Q: The target is a GRAM domain-containing protein from Mesangiospermae: MAEGGYEKVFQNTFENAPEEKLLKYYGCYLSTSAGPVAGVLYLSTAKVAFCSDDPLSYKVPESEEVRMSYYKVVITLQQLKAVNASTSKTNSVEKYIQIISVDNHEFWFMGFVYYDSAVKNLQGVLQARQS

The starting nanobody, numbered sequentially along its chain, is: QVQLVESGGALVQPGGSLRLSCAASGFSVSTHNMRWYRQAPGKEREWVAGISKMHGSIKYEDSVKGRFTISRDDARNTVYLQMNSLKPEDTAVYYCAKQIDVPYLGVYDYWGQGTQVTVSS

Predicted complex (target, then binder):
């Protein structure tokens, strides 16, 4: 992976403001009803955004059609309500980050190599926005 | 097929109590973020309470904190909303909802049919 690689991926993957800068990125999994989905969580000056590593197949509602699409979650910092660290009671190595948007949708991320850094930086931008 | 069927809505006097039920089929309530919304006449639908899929963490809208309690019975695959100290402003159709994450739609809610709660003297 080239040193500018994730910056270019971020710029090509999401609709970004002209002055928006990527701050951090984290490999992780997004928890879905069909199981964990591998991808990258990006933290920028304007948003927290996830994109899956690969397109996922899904059945179009009310149809027999199957399509492929990257799984994306985009939460602007204005829409960010909470960032919570959470650990499984039955398996202490299973560490999660719960992100809640102001419309109260919840997103659960897991499988971070650098979990403590992700928690610190995500909570940090929420606290800075509120100050 | 996914279904959410709300029940328990009624006419009650101010200060009364009701327990709403949301019977789910086609999925497990324990593996999904489950939510209650309400919609009063002429108003936008508003979020009331949520119970999370992971550790069952619970959140409430400020105006119902201390009066409403969300819970879930995994064995019956049912979500409840216990409503105490009801006020006229709680009058609304109450909807159970399941948060859905699909690649091409993003984040979305699947809604039940709703149950009418009327608080009137």
């Amino acid at each position: 992976m080239a040193e500018g690689g994730y910056e270019k991926v971020f710029q090509n993957t999401f609709e970004n403001a002209p002055e928006e800068k990527l701050l951090k990125y984290y490999g992780c999994y997004l928890s879905t009803s069909a199981g964990p989905v591998a991808g990258v969580l990006y933290l920028s000056t304007a948003k927290v955004a996830f994109c899956s590593d690969d397109p996922l197949s899904y059945k179009v509602p009310e149809s027999e059609e199957v399509r492929m699409s990257y799984y994306k979650v985009v939460i602007t910092l204005q829409q960010l309500k909470a960032v919570n660290a959470s650990t499984s009671k039955t398996n202490s190595v299973e560490k999660y980050i719960q992100i809640i948007s102001v419309d109260n949708h919840e997103f659960w991320f897991m499988g971070f190599v650098y979990y403590d850094s992700a928690v610190k930086n995500l909570q940090g931008v929420l606290q800075a926005r509120q100050s | 097929q996914v279904q959410l069927v709300e029940s328990g809505g009624a006419l009650v006097q101010p200060g009364g109590s009701l327990r709403l039920s949301c019977a789910a089929s086609g999925f497990s309530v324990s593996t999904h973020n489950m939510r209650w919304y309400r919609q009063a006449p002429g108003k936008e639908r508003e979020w009331v309470a949520g119970i999370s899929k992971m550790h069952g963490s619970i959140k409430y809208e400020d105006s119902v904190k201390g009066r409403f309690t969300i819970s879930r019975d995994d064995a019956r695959n049912t979500v409840y909303l216990q409503m105490n100290s009801l006020k006229p402003e709680d009058t609304a159709v109450y909807y159970c909802a399941k948060q859905i994450d699909v690649p091409y739609l993003g984040v979305y809610d699947y809604w039940g049919q709703g149950t009418q709660v009327t608080v009137s003297s």

All structures and binding outcomes here are computed predictions, not measurements. What does leucine in place of the binder's Met54 do?

A: It is predicted to be tolerated, with binding about unchanged. In CDR2, methionine rests against target Tyr96 and Trp108, whereas leucine only grazes target Ser31, so that packing seems dispensable. The starting design remains the reference, the best so far, on which each step builds.

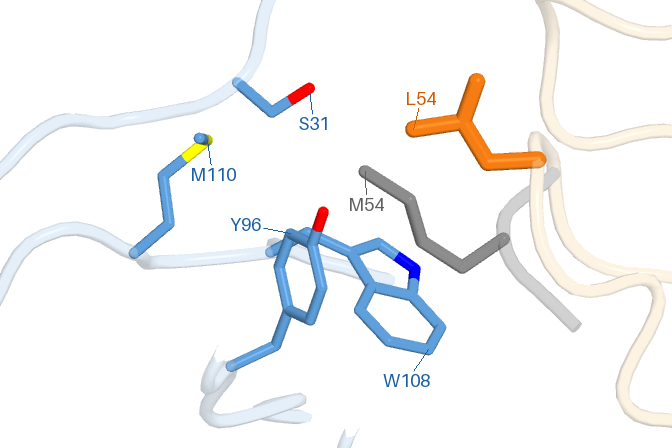
Leucine in place of Met54 near target Tyr96 and Trp108, with the old side chain gray, the new orange and target residues blue. Each close-up shows one of several predicted models, with close polar atoms joined by dashes; only those that persist from model to model count as bonds in the text.

Q: And histidine in place of Arg35, in CDR1?

A: Computed binding drops sharply. Arginine hydrogen-bonds to the target's His105 and the backbone of its Asp103 and Asn104. With histidine, no reliable binding arrangement emerges, probably because it cannot reach those partners.

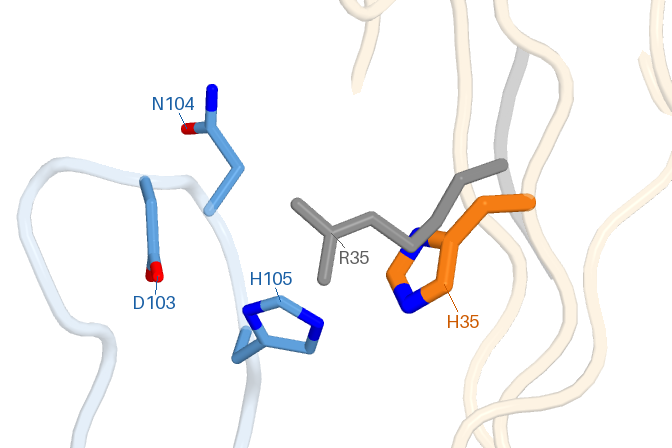
Histidine in place of Arg35, with target Asp103, Asn104 and His105.

Q: What about asparagine in place of Gln99, in CDR3?

A: That is a much poorer predicted binder. Glutamine lies against target His105 and Glu106 and hydrogen-bonds to the latter's backbone. Asparagine, one carbon shorter, may miss that bond, though the variant cannot be placed with confidence.

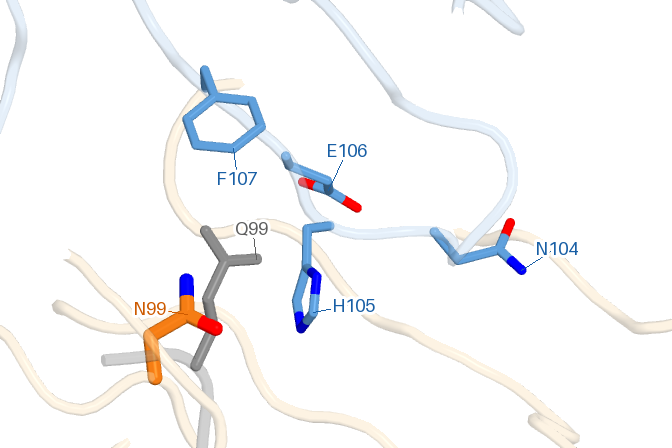
Asparagine in place of Gln99, overlaid on the reference pose near target His105 and Glu106.

Q: And tryptophan in place of Gln99?

A: It is predicted to bind worse, and its position on the target is uncertain. The bulky ring may not fit where glutamine meets the target backbone.

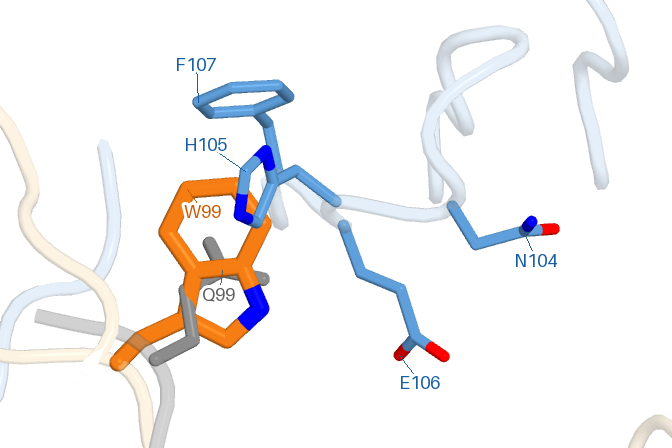
Tryptophan in place of Gln99, overlaid on the reference pose near target His105 and Glu106.

Q: How does serine in place of Ile100 fare?

A: Computed binding goes up, and this becomes the reference. Neither residue at this CDR3 position steadily touches the target. Elsewhere, binder Asn33 loses its bond to the backbone of target Glu106, and binder Pro103 leaves target Leu56, so the contacts do not explain the gain.

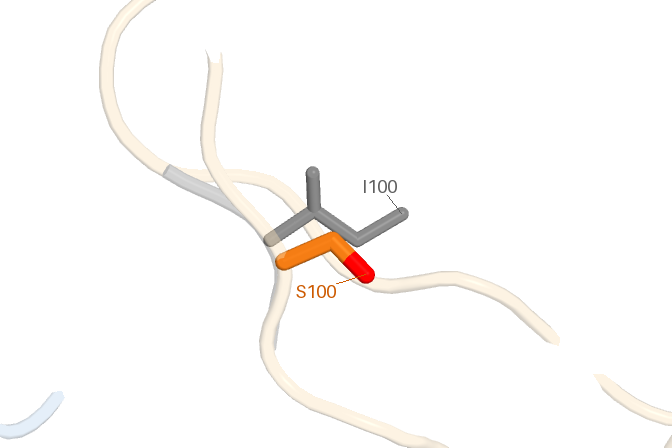
Serine in place of Ile100, with no target residue close enough to draw.

Q: What follows from threonine in place of His55, in CDR2?

A: The mutation is predicted to improve binding and is kept. Histidine hydrogen-bonds to target Ser86 and touches target Trp108. Threonine sits against both Tyr96 and Trp108 of the target, while its backbone bonds to target Lys89. A compact side chain may settle more easily beside these aromatic rings.

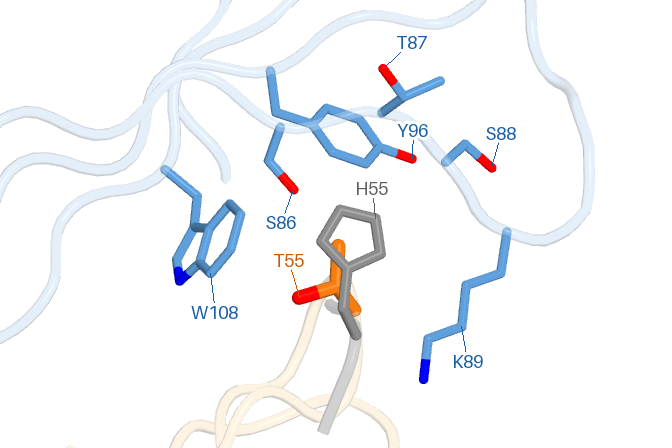
Threonine in place of His55, with target Ser86, Lys89, Tyr96 and Trp108.

Q: And threonine in place of Lys53, in the same loop?

A: This is predicted to be severely damaging, leaving no dependable model of the complex. Lysine lies along target Trp108 and hydrogen-bonds to both the side chain and backbone of target Ser31. Threonine is probably too short to do both jobs.

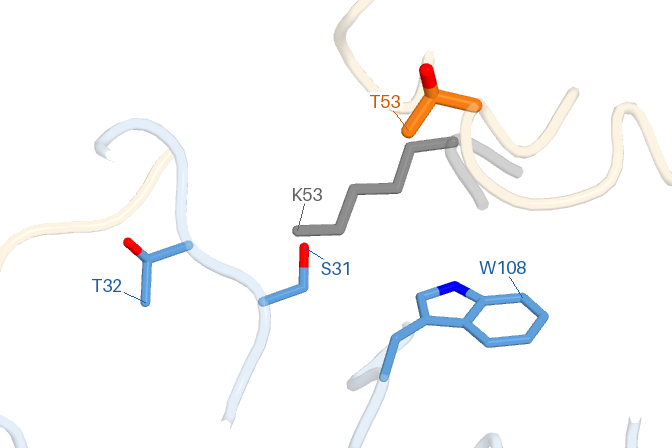
Threonine in place of Lys53, with target Ser31 and Trp108.

Q: What if one step combines serine in place of Asn33 with glutamate in place of Gln99?

A: The pair is predicted to bind far worse. Asn33, in CDR1, and Gln99 both hydrogen-bond to the backbone of target Glu106; the variant has no convincing placement. A new negative charge beside that target glutamate could be repelled, but this step cannot separate the two mutations.

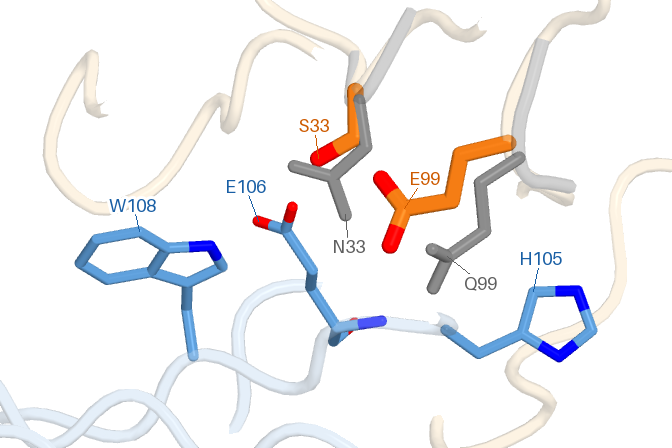
Serine in place of Asn33 and glutamate in place of Gln99, overlaid on the reference pose near target His105, Glu106 and Trp108.

Q: And serine in place of Asn33 with tryptophan in place of Lys59?

A: This is a better predicted binder, and both mutations enter the reference. Serine bonds to the side chain of target Glu106 instead of its backbone. In CDR2, tryptophan keeps lysine's contact with target Ile100, adds packing against target Glu106 and hydrogen-bonds to target Asn104.

Nearby, the backbone of binder Lys53 gains a bond to target Glu106, while binder Ser52, Met54 and Thr55 lose contacts with target Glu106, Met110 and Lys89, respectively. Neither mutation can take sole credit, but the result suggests glutamate is the problem in the previous step.

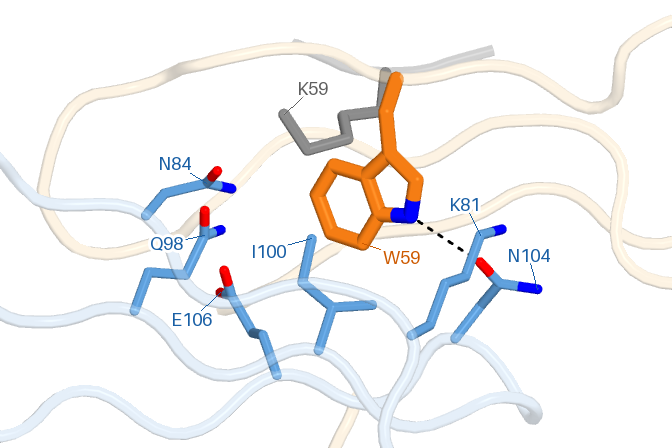
Tryptophan in place of Lys59, with target Ile100, Asn104 and Glu106.

Q: What about methionine in place of Ser52 with phenylalanine in place of Tyr108?

A: Together they are predicted to impair binding greatly. In CDR2, serine tucks against target Trp108; methionine instead meets target Glu106, and binder Trp59 loses its hold on target Asn104 and Glu106. Binder position 108, in CDR3, hardly reaches the target either way. Crowding at 52 is plausible, though not isolated here.

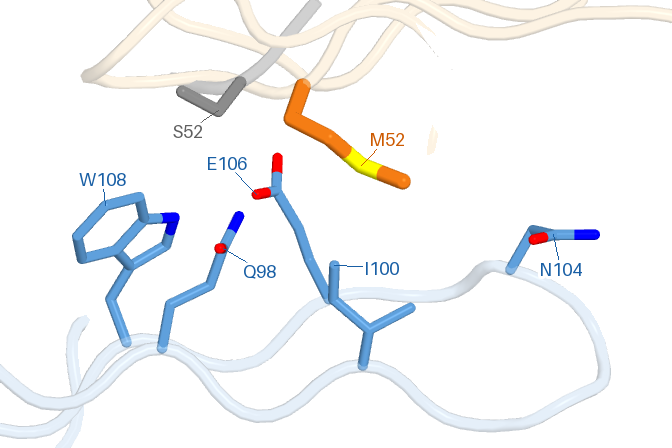
Methionine in place of Ser52, with target Asn104, Glu106 and Trp108.

Q: How does tyrosine in place of Asp109, in CDR3, compare?

A: Computed binding goes down steeply. Both residues touch and hydrogen-bond to target His105. Binder Tyr108 gains contact with target Pro61, while binder Lys53 loses a bond to target Ser31. These small changes hardly explain the drop; aspartate's size or charge may suit the histidine better.

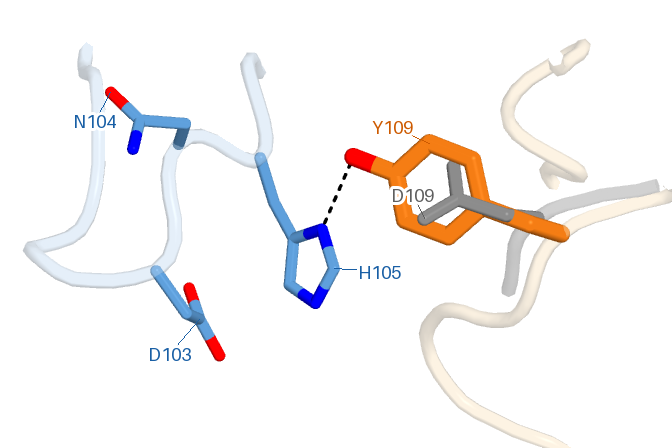
Tyrosine in place of Asp109, with target Asp103, Asn104 and His105.

Q: And threonine in place of Arg35 with phenylalanine in place of Gly106?

A: The result is a far poorer predicted binder, with no trustworthy docked arrangement. Arginine bonds to the backbone of target Asn104 and leans on target His105, while the CDR3 glycine makes no lasting contact. Losing arginine's reach, adding bulk to the loop, or both could be responsible.

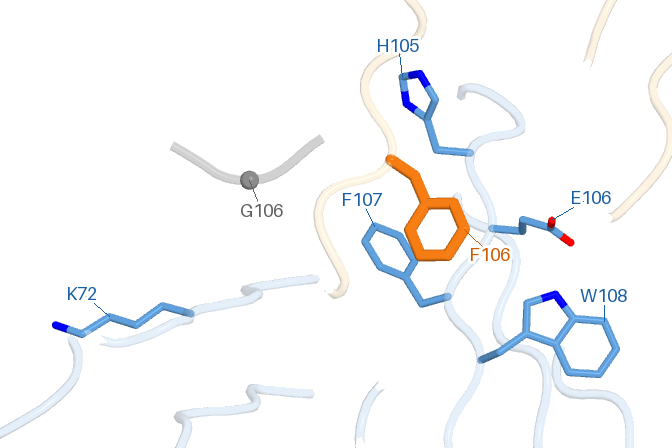
Phenylalanine in place of Gly106, overlaid on the reference pose near target His105, Glu106 and Phe107.

Q: What does phenylalanine in place of Pro103 do?

A: Predicted binding stays about level, so the reference stands. This CDR3 proline nestles against target Tyr58, Ser69 and Tyr71. Phenylalanine keeps those partners and adds target Leu56, with no evident benefit.

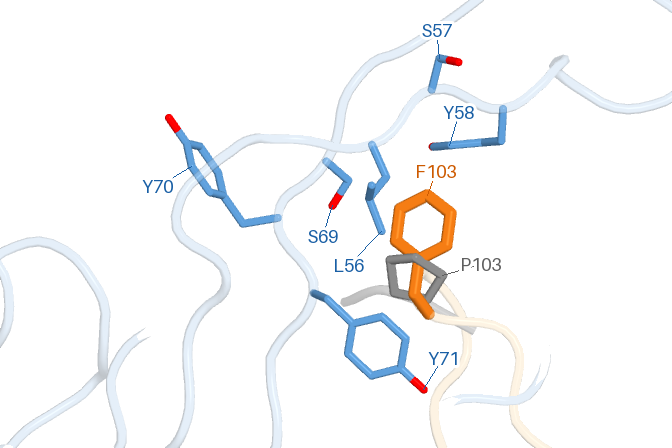
Phenylalanine in place of Pro103, with target Leu56, Tyr58, Ser69 and Tyr71.

Q: And arginine in place of Gln99?

A: It is predicted to be highly damaging, and the complex becomes uncertain. A positive charge might seem suited to target Glu106, but glutamine's bond is to that residue's backbone. With shorter, bulkier and charged replacements all faring worse, glutamine's particular length and neutral amide probably matter.

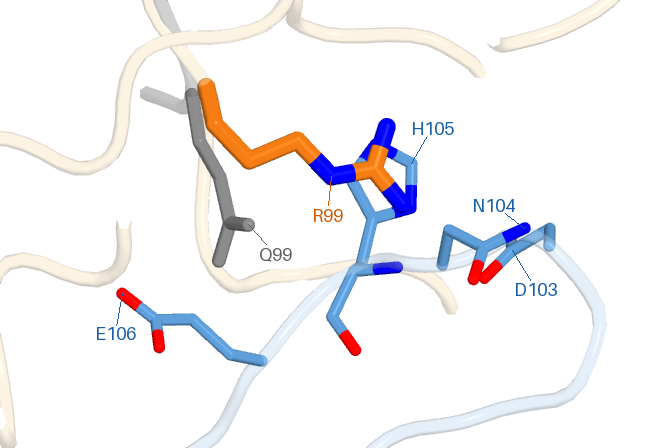
Arginine in place of Gln99, overlaid on the reference pose near target His105 and Glu106.

Q: What about glutamine in place of Ser52?

A: The variant is predicted to bind much worse. Like methionine, glutamine trades target Trp108 for target Glu106, and binder Trp59 again loses target Asn104 and Glu106. The nanobody shifts, picking up target Lys81, Tyr71 and Lys72 but losing a bond from its Lys53 to target Ser31. This single mutation strengthens the inference that position 52 has little room.

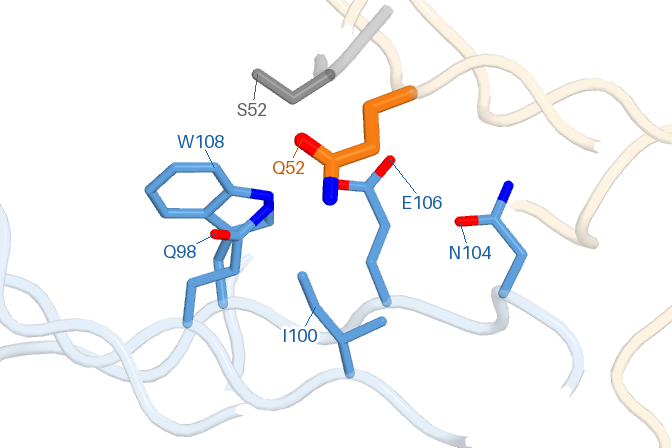
Glutamine in place of Ser52, with target Asn104, Glu106 and Trp108.

Q: And asparagine in place of Pro103 with serine in place of Asp109?

A: Computed binding falls a long way. Asparagine gives up proline's packing and merely brushes target Tyr71 and Lys72; serine still bonds to target His105 but no longer rests against it. Binder Asp101 and Val102 gain contacts, while binder Lys53 loses a bond to target Ser31. Either mutation could account for the loss.

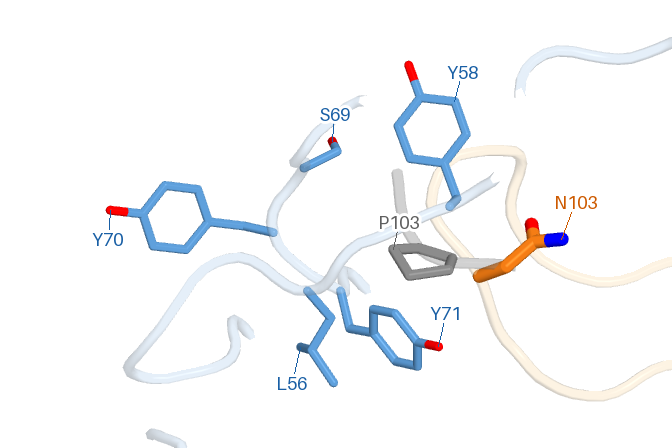
Asparagine in place of Pro103, with target Tyr58, Ser69 and Tyr71.

Q: Which design ranks highest overall?

A: The one with serine in place of Asn33, threonine in place of His55, tryptophan in place of Lys59 and serine in place of Ile100. It is predicted to bind far better than the start, with a confidently modelled interface.

Its sequence is: QVQLVESGGALVQPGGSLRLSCAASGFSVSTHSMRWYRQAPGKEREWVAGISKMTGSIWYEDSVKGRFTISRDDARNTVYLQMNSLKPEDTAVYYCAKQSDVPYLGVYDYWGQGTQVTVSS

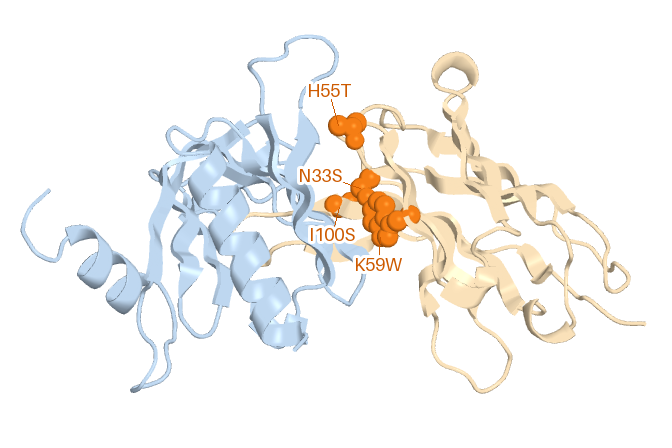
The final complex, with the target pale blue, the binder pale orange and side chains that differ from the start as orange spheres.

Q: What does this target want from a binder?

A: The predictions favor hydrogen bonds along the target strand from Asn104 to Glu106, supplied by the binder's long Arg35, neutral Gln99 and acidic Asp109, together with the pairing of Ser33 and Trp59. Around target Trp108, they favor a small Ser52, a long Lys53 and a compact Thr55 on the binder. Against target Tyr58 and Tyr71, either proline or phenylalanine serves at binder position 103. Binder position 54 accepts methionine or leucine, and serine is preferred to isoleucine at 100 despite making no steady contact.

In the binder, they argue against shortening Arg35 or Lys53, enlarging Ser52, replacing Gln99 or putting tyrosine at 109.